Target, Ata19 protein from Actinomycetes (possibly a single domain of it): MTATDDTRRDHVIELVKKALADRPHIADPDSLTADTPLGAAGVDSLDLIVIFSYFEKHWAIPFDDDVLDPGLFDTFGSLAATLLAQADAHGRELV

Starting binder, a 120-residue nanobody (VHH), numbered sequentially along the chain: QVQLQESGGGLVQAGGSLRLSCAASGRIPDDLVMAWFRQTPGKEREFVAAIDMRDGGTLYADSVKGRLTISRGNAKNTVSLQMNVLKPDDTAVYYCAAFQLVGGPFDVYWGQGTQVTVSS

In silico complex, binder last:
């Protein structure tokens, strides 16, 4: 049974929170939602690399031009949607 | 914008060492993160290492940890990748990248790449 797009996106947001678990400057993870701007949570460029590296390591999601396209990311929801689209494009299941 | 120029690639025997350099020029933001990626023909680009140019914080791919070291270079806005105990599997085009998030939309800038070939 396939989860809804919102359910799948929310799951990916939880995986992003796990990727950032060791980053001390990130705002309280329990308060982060799909609408939370990345900058408001304290996410910087190194944190984005941490997130993408986590997904590459665990689910073989590559650092390709579609993931690294400027202007695609402003919230946790939009980041998660991009990661989910890449997982789908490469036939990966984000468990 | 940011322009990147890699140097230091070449041919080296397995077990040997190389040092790559990348210089950033143009409009350099205060929060620049510089990184190295590599790519072999027919495969996707793979993350190698990154460094926060503000505070020197580093991140490494597991596959290179302990063998490759990223550091800020002596010249302003320059990074180096010291590559030790090289293996044939390290053969790739190495790309320098620069990342900017603060003060605008997320931007990534790429160099043209430098070939590293490790022979057995």
């Amino acid at each position: 049974m396939t989860a809804t797009d919102d359910t799948r996106r929310d799951h990916v947001i939880e995986l992003v929170k796990k990727a950032l678990a060791d980053r001390p400057h990130i705002a309280d993870p329990d308060s982060l939602t799909a609408d939370t701007p990345l900058g408001a949570a304290g996410v910087d460029s190194l944190d984005l690399i941490v997130i993408f590296s986590y997904f590459e390591k665990h689910w073989a999601i590559p650092f390709d031009d579609d993931v690294l396209d400027p202007g695609l990311f402003d919230t946790f929801g939009s980041l998660a949607a991009t990661l989910l689209a890449q997982a789908d494009a490469h036939g990966r299941e984000l468990v | 914008q940011v322009q990147l120029q890699e140097s230091g690639g070449g041919l080296v025997q397995a077990g040997g060492s190389l040092r790559l350099s990348c210089a950033a020029s143009g409009r350099i933001p205060d929060d620049l993160v510089m990184a190295w990626f590599r790519q072999t023909p027919g495969k996707e680009r793979e993350f190698v290492a990154a460094i926060d140019m503000r505070d020197g914080g580093t991140l490494y791919a597991d596959s290179v940890k302990g063998r490759l070291t990223i550091s800020r270079g002596n010249a302003k806005n320059t990074v180096s990748l010291q590559m030790n105990v090289l293996k044939p599997d390290d053969t790739a085009v190495y790309y320098c990248a620069a990342f900017q998030l603060v003060g605008g939309p997320f931007d990534v800038y790429w160099g043209q790449g430098t070939q590293v070939t490790v022979s057995s």

The target site is a largely helical, hydrophobic surface that includes Leu46, Leu48, Ile49, Val50 and Leu68. Ser45 lies at one edge, and loops contribute Arg23, Asp44, Phe63 and Phe73. The nanobody meets this surface with all three CDRs and part of its framework. Nothing here has been assayed: every structure and every effect on binding comes from a computational model.

Each trial alters the parent sequence, meaning the best design up to that point, and is compared with it. Substituted residues always belong to the binder.

## Trial 1: Gly57→Glu

Gly57, in CDR2, only grazes target Leu46. For the Gly57→Glu variant, predicted affinity rises. The glutamate forms a salt bridge with target Arg23 and packs against Leu46, so the gain probably comes from adding both a complementary charge and nonpolar contact where there was no side chain. The substitution is carried forward.

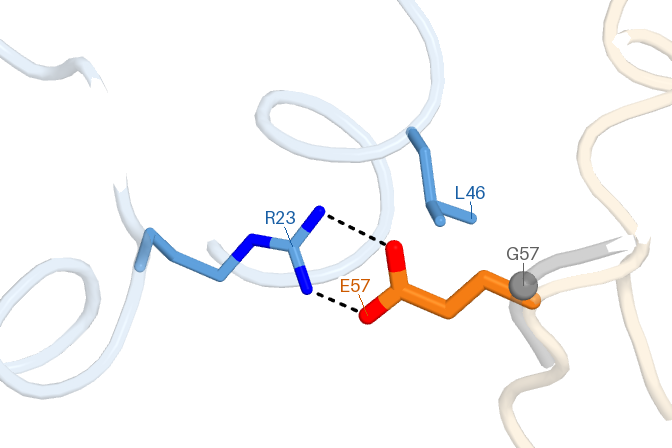
Gly57→Glu with target Arg23 and Leu46; in close-ups the old side chain is gray, the new one orange and target residues blue. Dashes in these pictures mark polar contacts in a single prediction; the text goes by what most predictions agree on, which may be fewer bonds.

## Trial 2: Ala50→Ile

Ala50, in CDR2, rests against target Ile49. Changing it to isoleucine greatly hurts predicted binding, and the model finds no reliable bound arrangement. A space that suits a methyl group may be too tight for a larger, branched side chain. Ala50 stays.

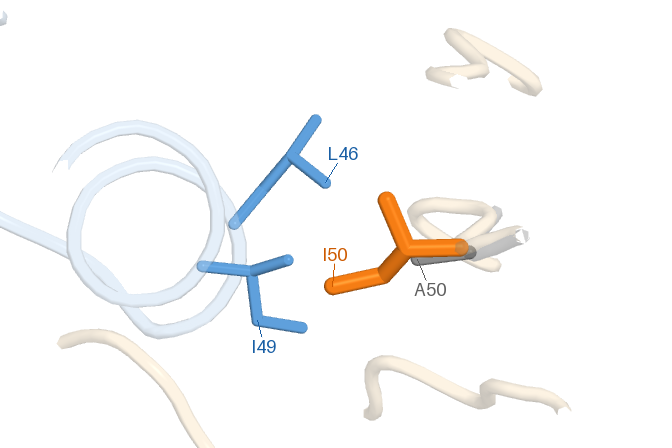
Ala50→Ile laid onto the parent's pose, with target Leu46 and Ile49.

## Trial 3: Phe99→Ser

Phe99, in CDR3, also packs against target Ile49. The modelled interaction with the Phe99→Ser variant suffers badly, and the complex has no dependable geometry. A small, polar serine presumably cannot cover the hydrophobic surface that the ring covered. The parent sequence is unchanged.

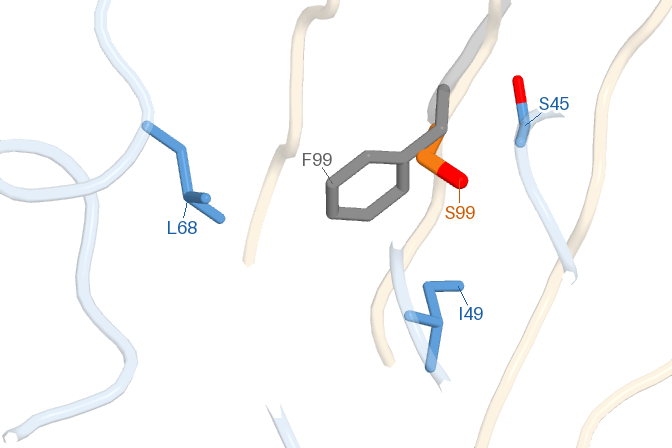
Phe99→Ser with target Ser45, Ile49 and Leu68.

## Trial 4: Glu57→Ser/Phe99→Gly/Pro105→Tyr

Glu57 contacts target Arg23 and Leu46, Phe99 meets Ile49, and Pro105 in CDR3 brushes Pro70 and Phe73. This form of the binder is predicted to grip far less tightly, and it cannot be placed on the target with confidence. Losing the salt bridge and the ring at 99 are both plausible causes, but the three effects cannot be separated. None of the substitutions is kept.

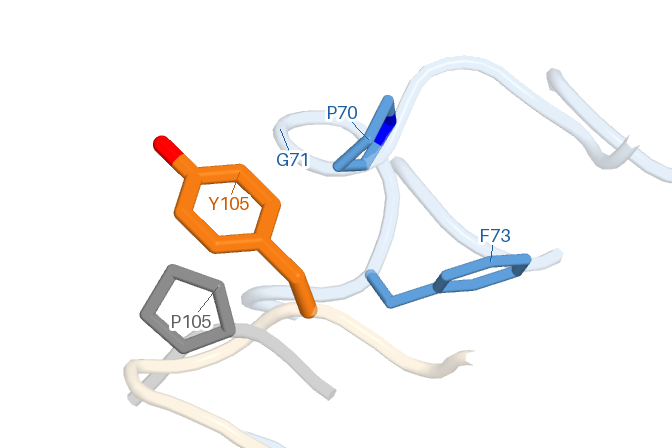
Pro105→Tyr with target Pro70, Gly71 and Phe73.

## Trial 5: Leu59→Gln

Leu59, in CDR2, lies against target Ile49 and Val50. In the model, Leu59→Gln appears to compromise binding. Glutamine makes only glancing contact with target Leu46, Ile49, Val50 and Ser53. Its polar amide is probably a poor partner for this aliphatic patch, and new contacts from binder Phe99 and Leu101 do not make up the difference. Leu59 is retained.

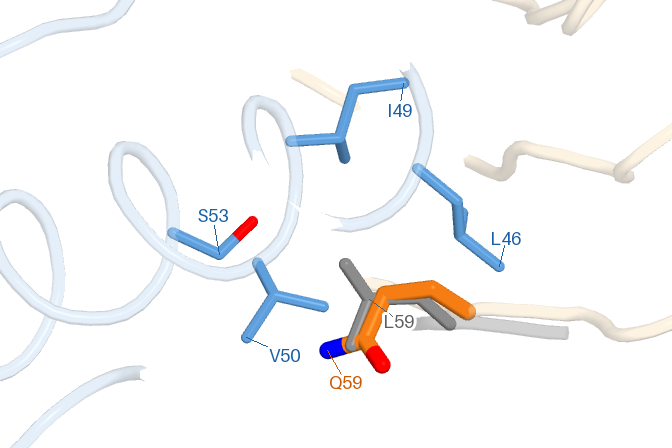
Leu59→Gln with target Leu46, Ile49, Val50 and Ser53.

## Trial 6: Val33→Trp

Val33, in CDR1, packs against target Ser45 and Leu46. The Val33→Trp variant is predicted to bind far worse, with no convincing docked structure. The indole is likely too bulky to fit against this end of the target helix. The substitution is discarded.

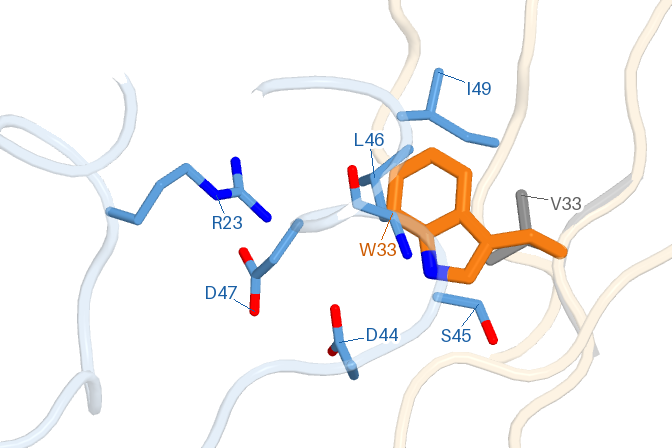
Val33→Trp laid onto the parent's pose, with target Arg23, Asp44, Ser45, Leu46, Asp47 and Ile49.

## Trial 7: Val33→Ala

The same valine, against target Ser45 and Leu46, now becomes alanine. Computed affinity rises sharply. Alanine keeps both contacts, while binder Asp31 gains hydrogen bonds to Ser45 despite coming near the like-charged target Asp44. An unfavorable approach between binder Glu44 and target Asp64 also disappears. The smaller side chain may let CDR1 settle closer, which would fit the result with tryptophan. Ala33 joins the parent sequence.

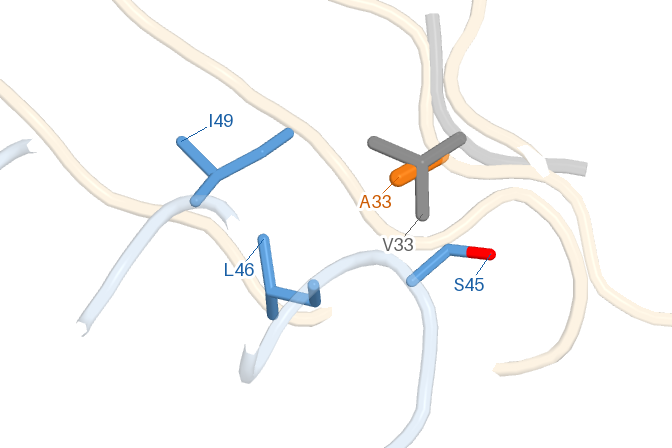
Val33→Ala with target Ser45, Leu46 and Ile49.

## Trial 8: Leu101→Phe/Asp107→Thr

In CDR3, Leu101 packs against target Val43 and Asp44 and hydrogen-bonds to Ser45 through its backbone, while Asp107 touches Pro70. Together the substitutions help predicted binding. Phe101 keeps the leucine's contacts and adds target Leu38 and Leu48, whereas Thr107 makes no lasting contact. Fuller hydrophobic packing is a plausible reason, although removing a negative charge near an acidic target could also contribute. Both are carried forward.

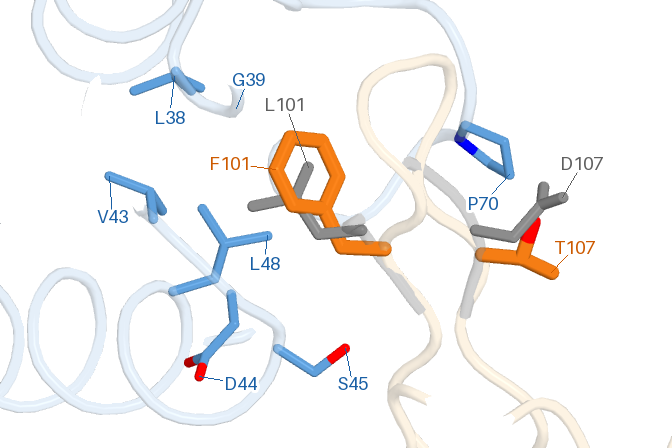
Leu101→Phe/Asp107→Thr with target Leu38, Gly39, Val43, Asp44, Ser45, Leu48 and Pro70.

## Trial 9: Leu59→Gly

Leu59 still packs against target Ile49 and Val50. The predicted interaction with the Leu59→Gly variant suffers heavily. The binder shifts, leaving Gly59 in faint contact with target Arg23 and Leu46. New polar contacts form with target Asp22, Arg23 and His25, but binder Asp31 loses hydrogen bonds to Ser45. Taken with the glutamine result, this suggests that the leucine's hydrophobic packing helps hold the binder in place. Leu59 remains.

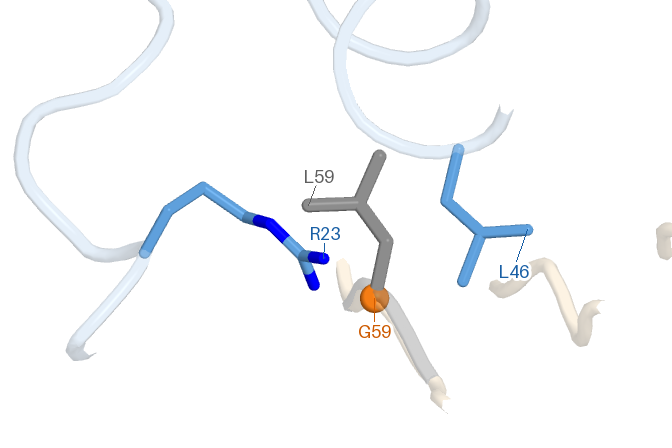
Leu59→Gly, with the parent laid onto the new pose and target Arg23 and Leu46 drawn.

## Trial 10: Phe99→Val

Phe99 now packs against target Ile49 and Phe63, and its backbone hydrogen-bonds to Ser45. The Phe99→Val form is expected to grip less tightly. Valine keeps the hydrogen bond and packs against Ser45 and Ile49, but no longer reaches Phe63. Hydrophobic character seems to preserve part of the role, with the ring needed for full coverage. Phe99 is kept.

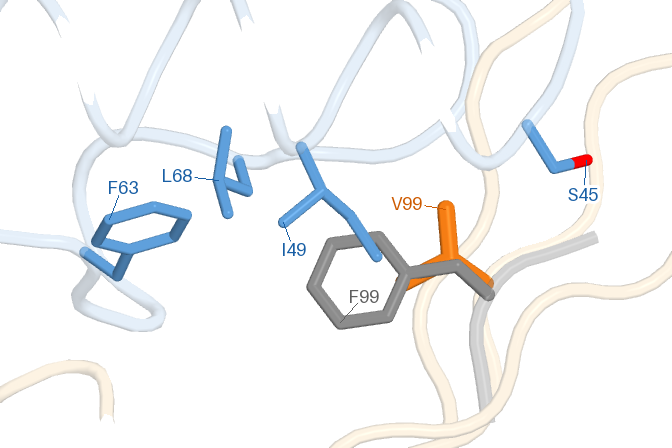
Phe99→Val with target Ser45, Ile49, Phe63 and Leu68.

## Trial 11: Asp31→Ser

Asp31, in CDR1, packs against target Ser45 and hydrogen-bonds to it through both backbone and side chain, while lying close to target Asp44. Asp31→Ser appears to weaken modelled binding. The shorter serine barely reaches Ser45, and the hydrogen bonds are gone. They are probably worth more than relief from the charge repulsion. The parent sequence stands.

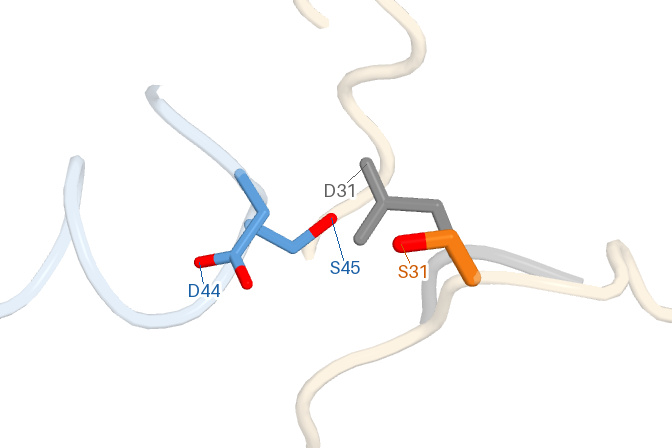
Asp31→Ser with target Asp44 and Ser45.

## Trial 12: Phe101→Trp

Phe101 contacts target Leu38, Val43, Asp44 and Leu48, with a backbone hydrogen bond to Ser45. The Phe101→Trp variant is predicted to bind much worse. Tryptophan retains Leu38, Asp44 and Leu48 but loses Val43 and the hydrogen bond. The larger ring system may push the CDR3 backbone away from Ser45. Phe101 stays.

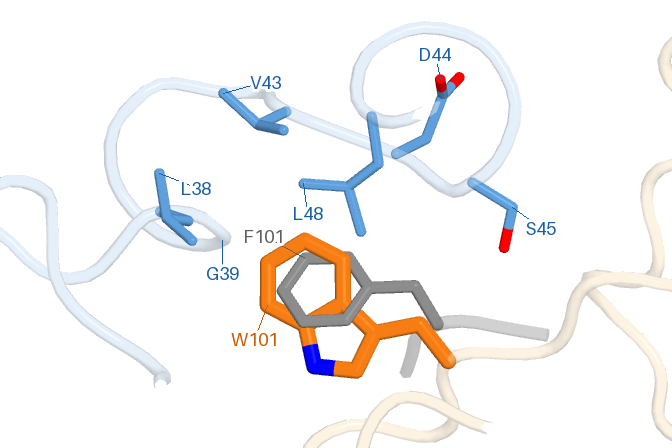
Phe101→Trp with target Leu38, Gly39, Val43, Asp44, Ser45 and Leu48.

## Trial 13: Asp31→Val

Asp31, hydrogen-bonded to target Ser45 and close to Asp44, is replaced by valine. Predicted affinity falls steeply. Valine has no stable contact with the target. Binder Phe99 also loses its hydrogen bond to Ser45, and framework Phe47 loses its contacts with target Ser53 and Glu56. As with serine, removing the carboxylate seems to release an anchor, here with effects across the interface. Asp31 is retained.

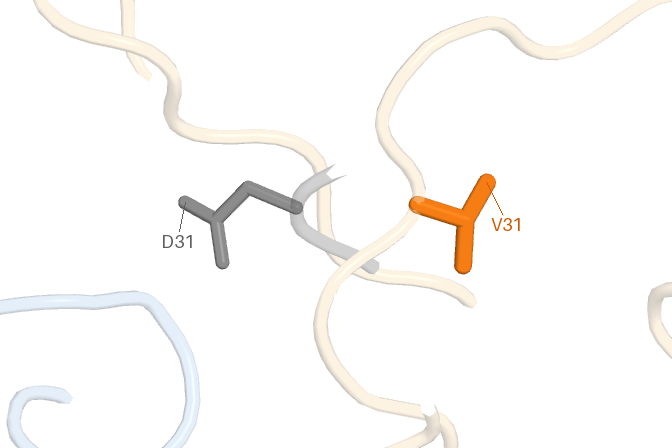
Asp31→Val, with the parent laid onto the new pose and no target residue close enough to be drawn.

## Trial 14: Phe99→Trp

Phe99 contacts target Ser45, Ile49 and Phe63. Tryptophan at this position severely hurts computed binding. It keeps those contacts and adds target Phe52, but binder Phe47 parts from target Ser53 and Glu56, and binder Phe101 from Asp44. The extra bulk may wedge the surfaces apart. With smaller residues also faring worse, phenylalanine looks the best fit of those tried, and it remains.

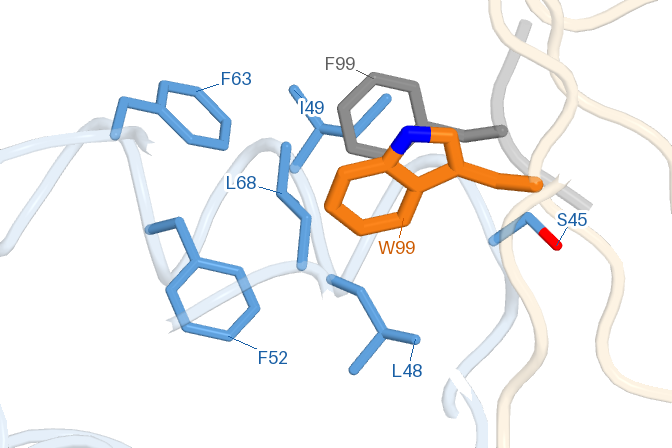
Phe99→Trp with target Ser45, Leu48, Ile49, Phe52, Phe63 and Leu68.

## Trial 15: Asp52→Ser/Pro105→Val/Phe106→Leu

Asp52, in CDR2, touches target Leu46 and lies near the like-charged Asp44. In CDR3, Pro105 has no persistent contact, and Phe106 packs against target Leu48, Leu68 and Phe73. The predicted interaction with this variant benefits.

Ser52 keeps the Leu46 contact without the repulsion, and Val105 packs against target Leu72. Leu106 retains the phenylalanine's partners and adds target Phe52 and Gly71, forming a backbone-to-backbone hydrogen bond with the latter. Binder Gly104 pairs likewise with target Phe73, which Phe101 now also reaches, though binder Asp31 loses its packing against Ser45. Charge relief and a closer fit of CDR3 may both contribute, and no single substitution can be credited. All three are carried forward.

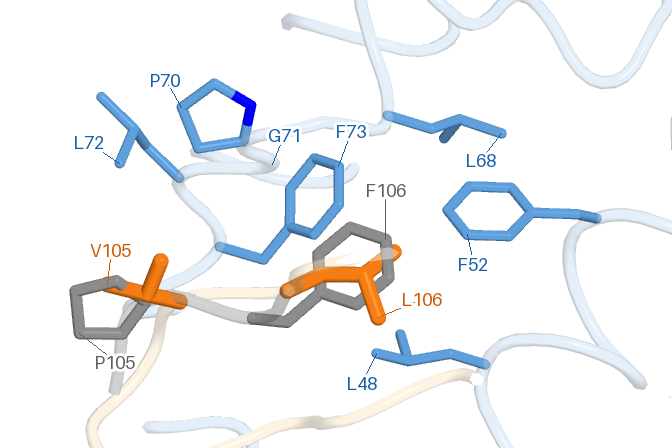
Pro105→Val/Phe106→Leu with target Leu48, Phe52, Leu68, Pro70, Gly71, Leu72 and Phe73.

## Trial 16: Gly56→Asp

Gly56, in CDR2, makes no consistent contact with the target. The Gly56→Asp form is predicted to grip about as tightly as the parent sequence. The aspartate also stays clear of the target, which likely explains the lack of effect. It is not adopted.

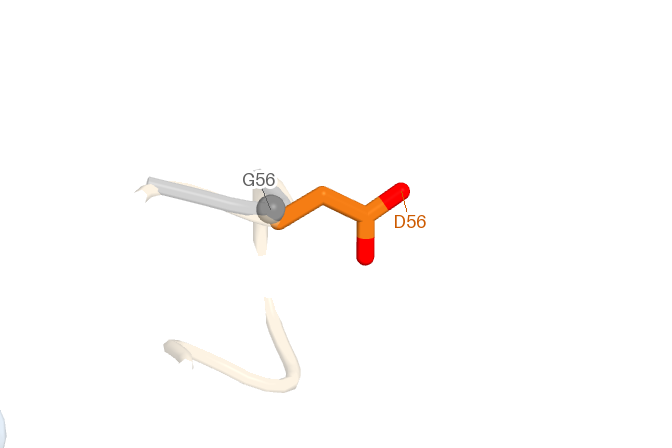
Gly56→Asp, with no target residue close enough to be drawn.

## The best design

The best design comes from trial 15 and carries Val33→Ala/Asp52→Ser/Gly57→Glu/Leu101→Phe/Pro105→Val/Phe106→Leu/Asp107→Thr. It is predicted to bind far better than the starting nanobody, and its interface is modelled with confidence.

Final sequence: QVQLQESGGGLVQAGGSLRLSCAASGRIPDDLAMAWFRQTPGKEREFVAAISMRDGETLYADSVKGRLTISRGNAKNTVSLQMNVLKPDDTAVYYCAAFQFVGGVLTVYWGQGTQVTVSS

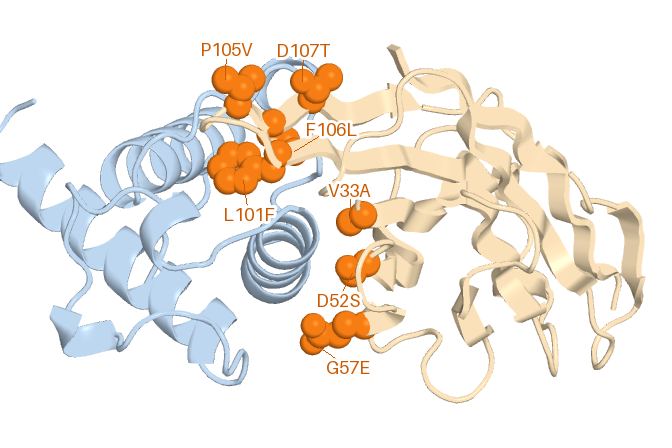
The whole final complex, with the target pale blue, the binder pale orange and side chains that differ from the start as orange spheres.

## What the target wants

The predictions favor a hydrophobic core of closely matched side chains. Binder Phe99 and Leu59 cover target Ile49 and its neighbors, Phe101 reaches Leu38 and Leu48, and framework Phe37 and Phe47 meet Phe63. Alanine is preferred at binder positions 33 and 50. Val105 and Leu106 fit the target's Gly71–Phe73 loop, although they were tested only together with Ser52.

Around this core, the predictions favor specific polar partners. Target Ser45 is hydrogen-bonded by binder Asp31 and the backbones of Phe99 and Phe101, and binder Glu57 pairs with target Arg23. The final model also has salt bridges from binder Arg45, Arg54 and Asp62 to target Asp65, Asp44 and Lys57, respectively, none tested by substitution.

The changes to avoid, by these predictions, are bulky residues at 33 or 50, tryptophan at 99 or 101, smaller or polar residues at 59 or 99, and loss of Asp31, whose hydrogen bonds appear to outweigh its nearness to target Asp44.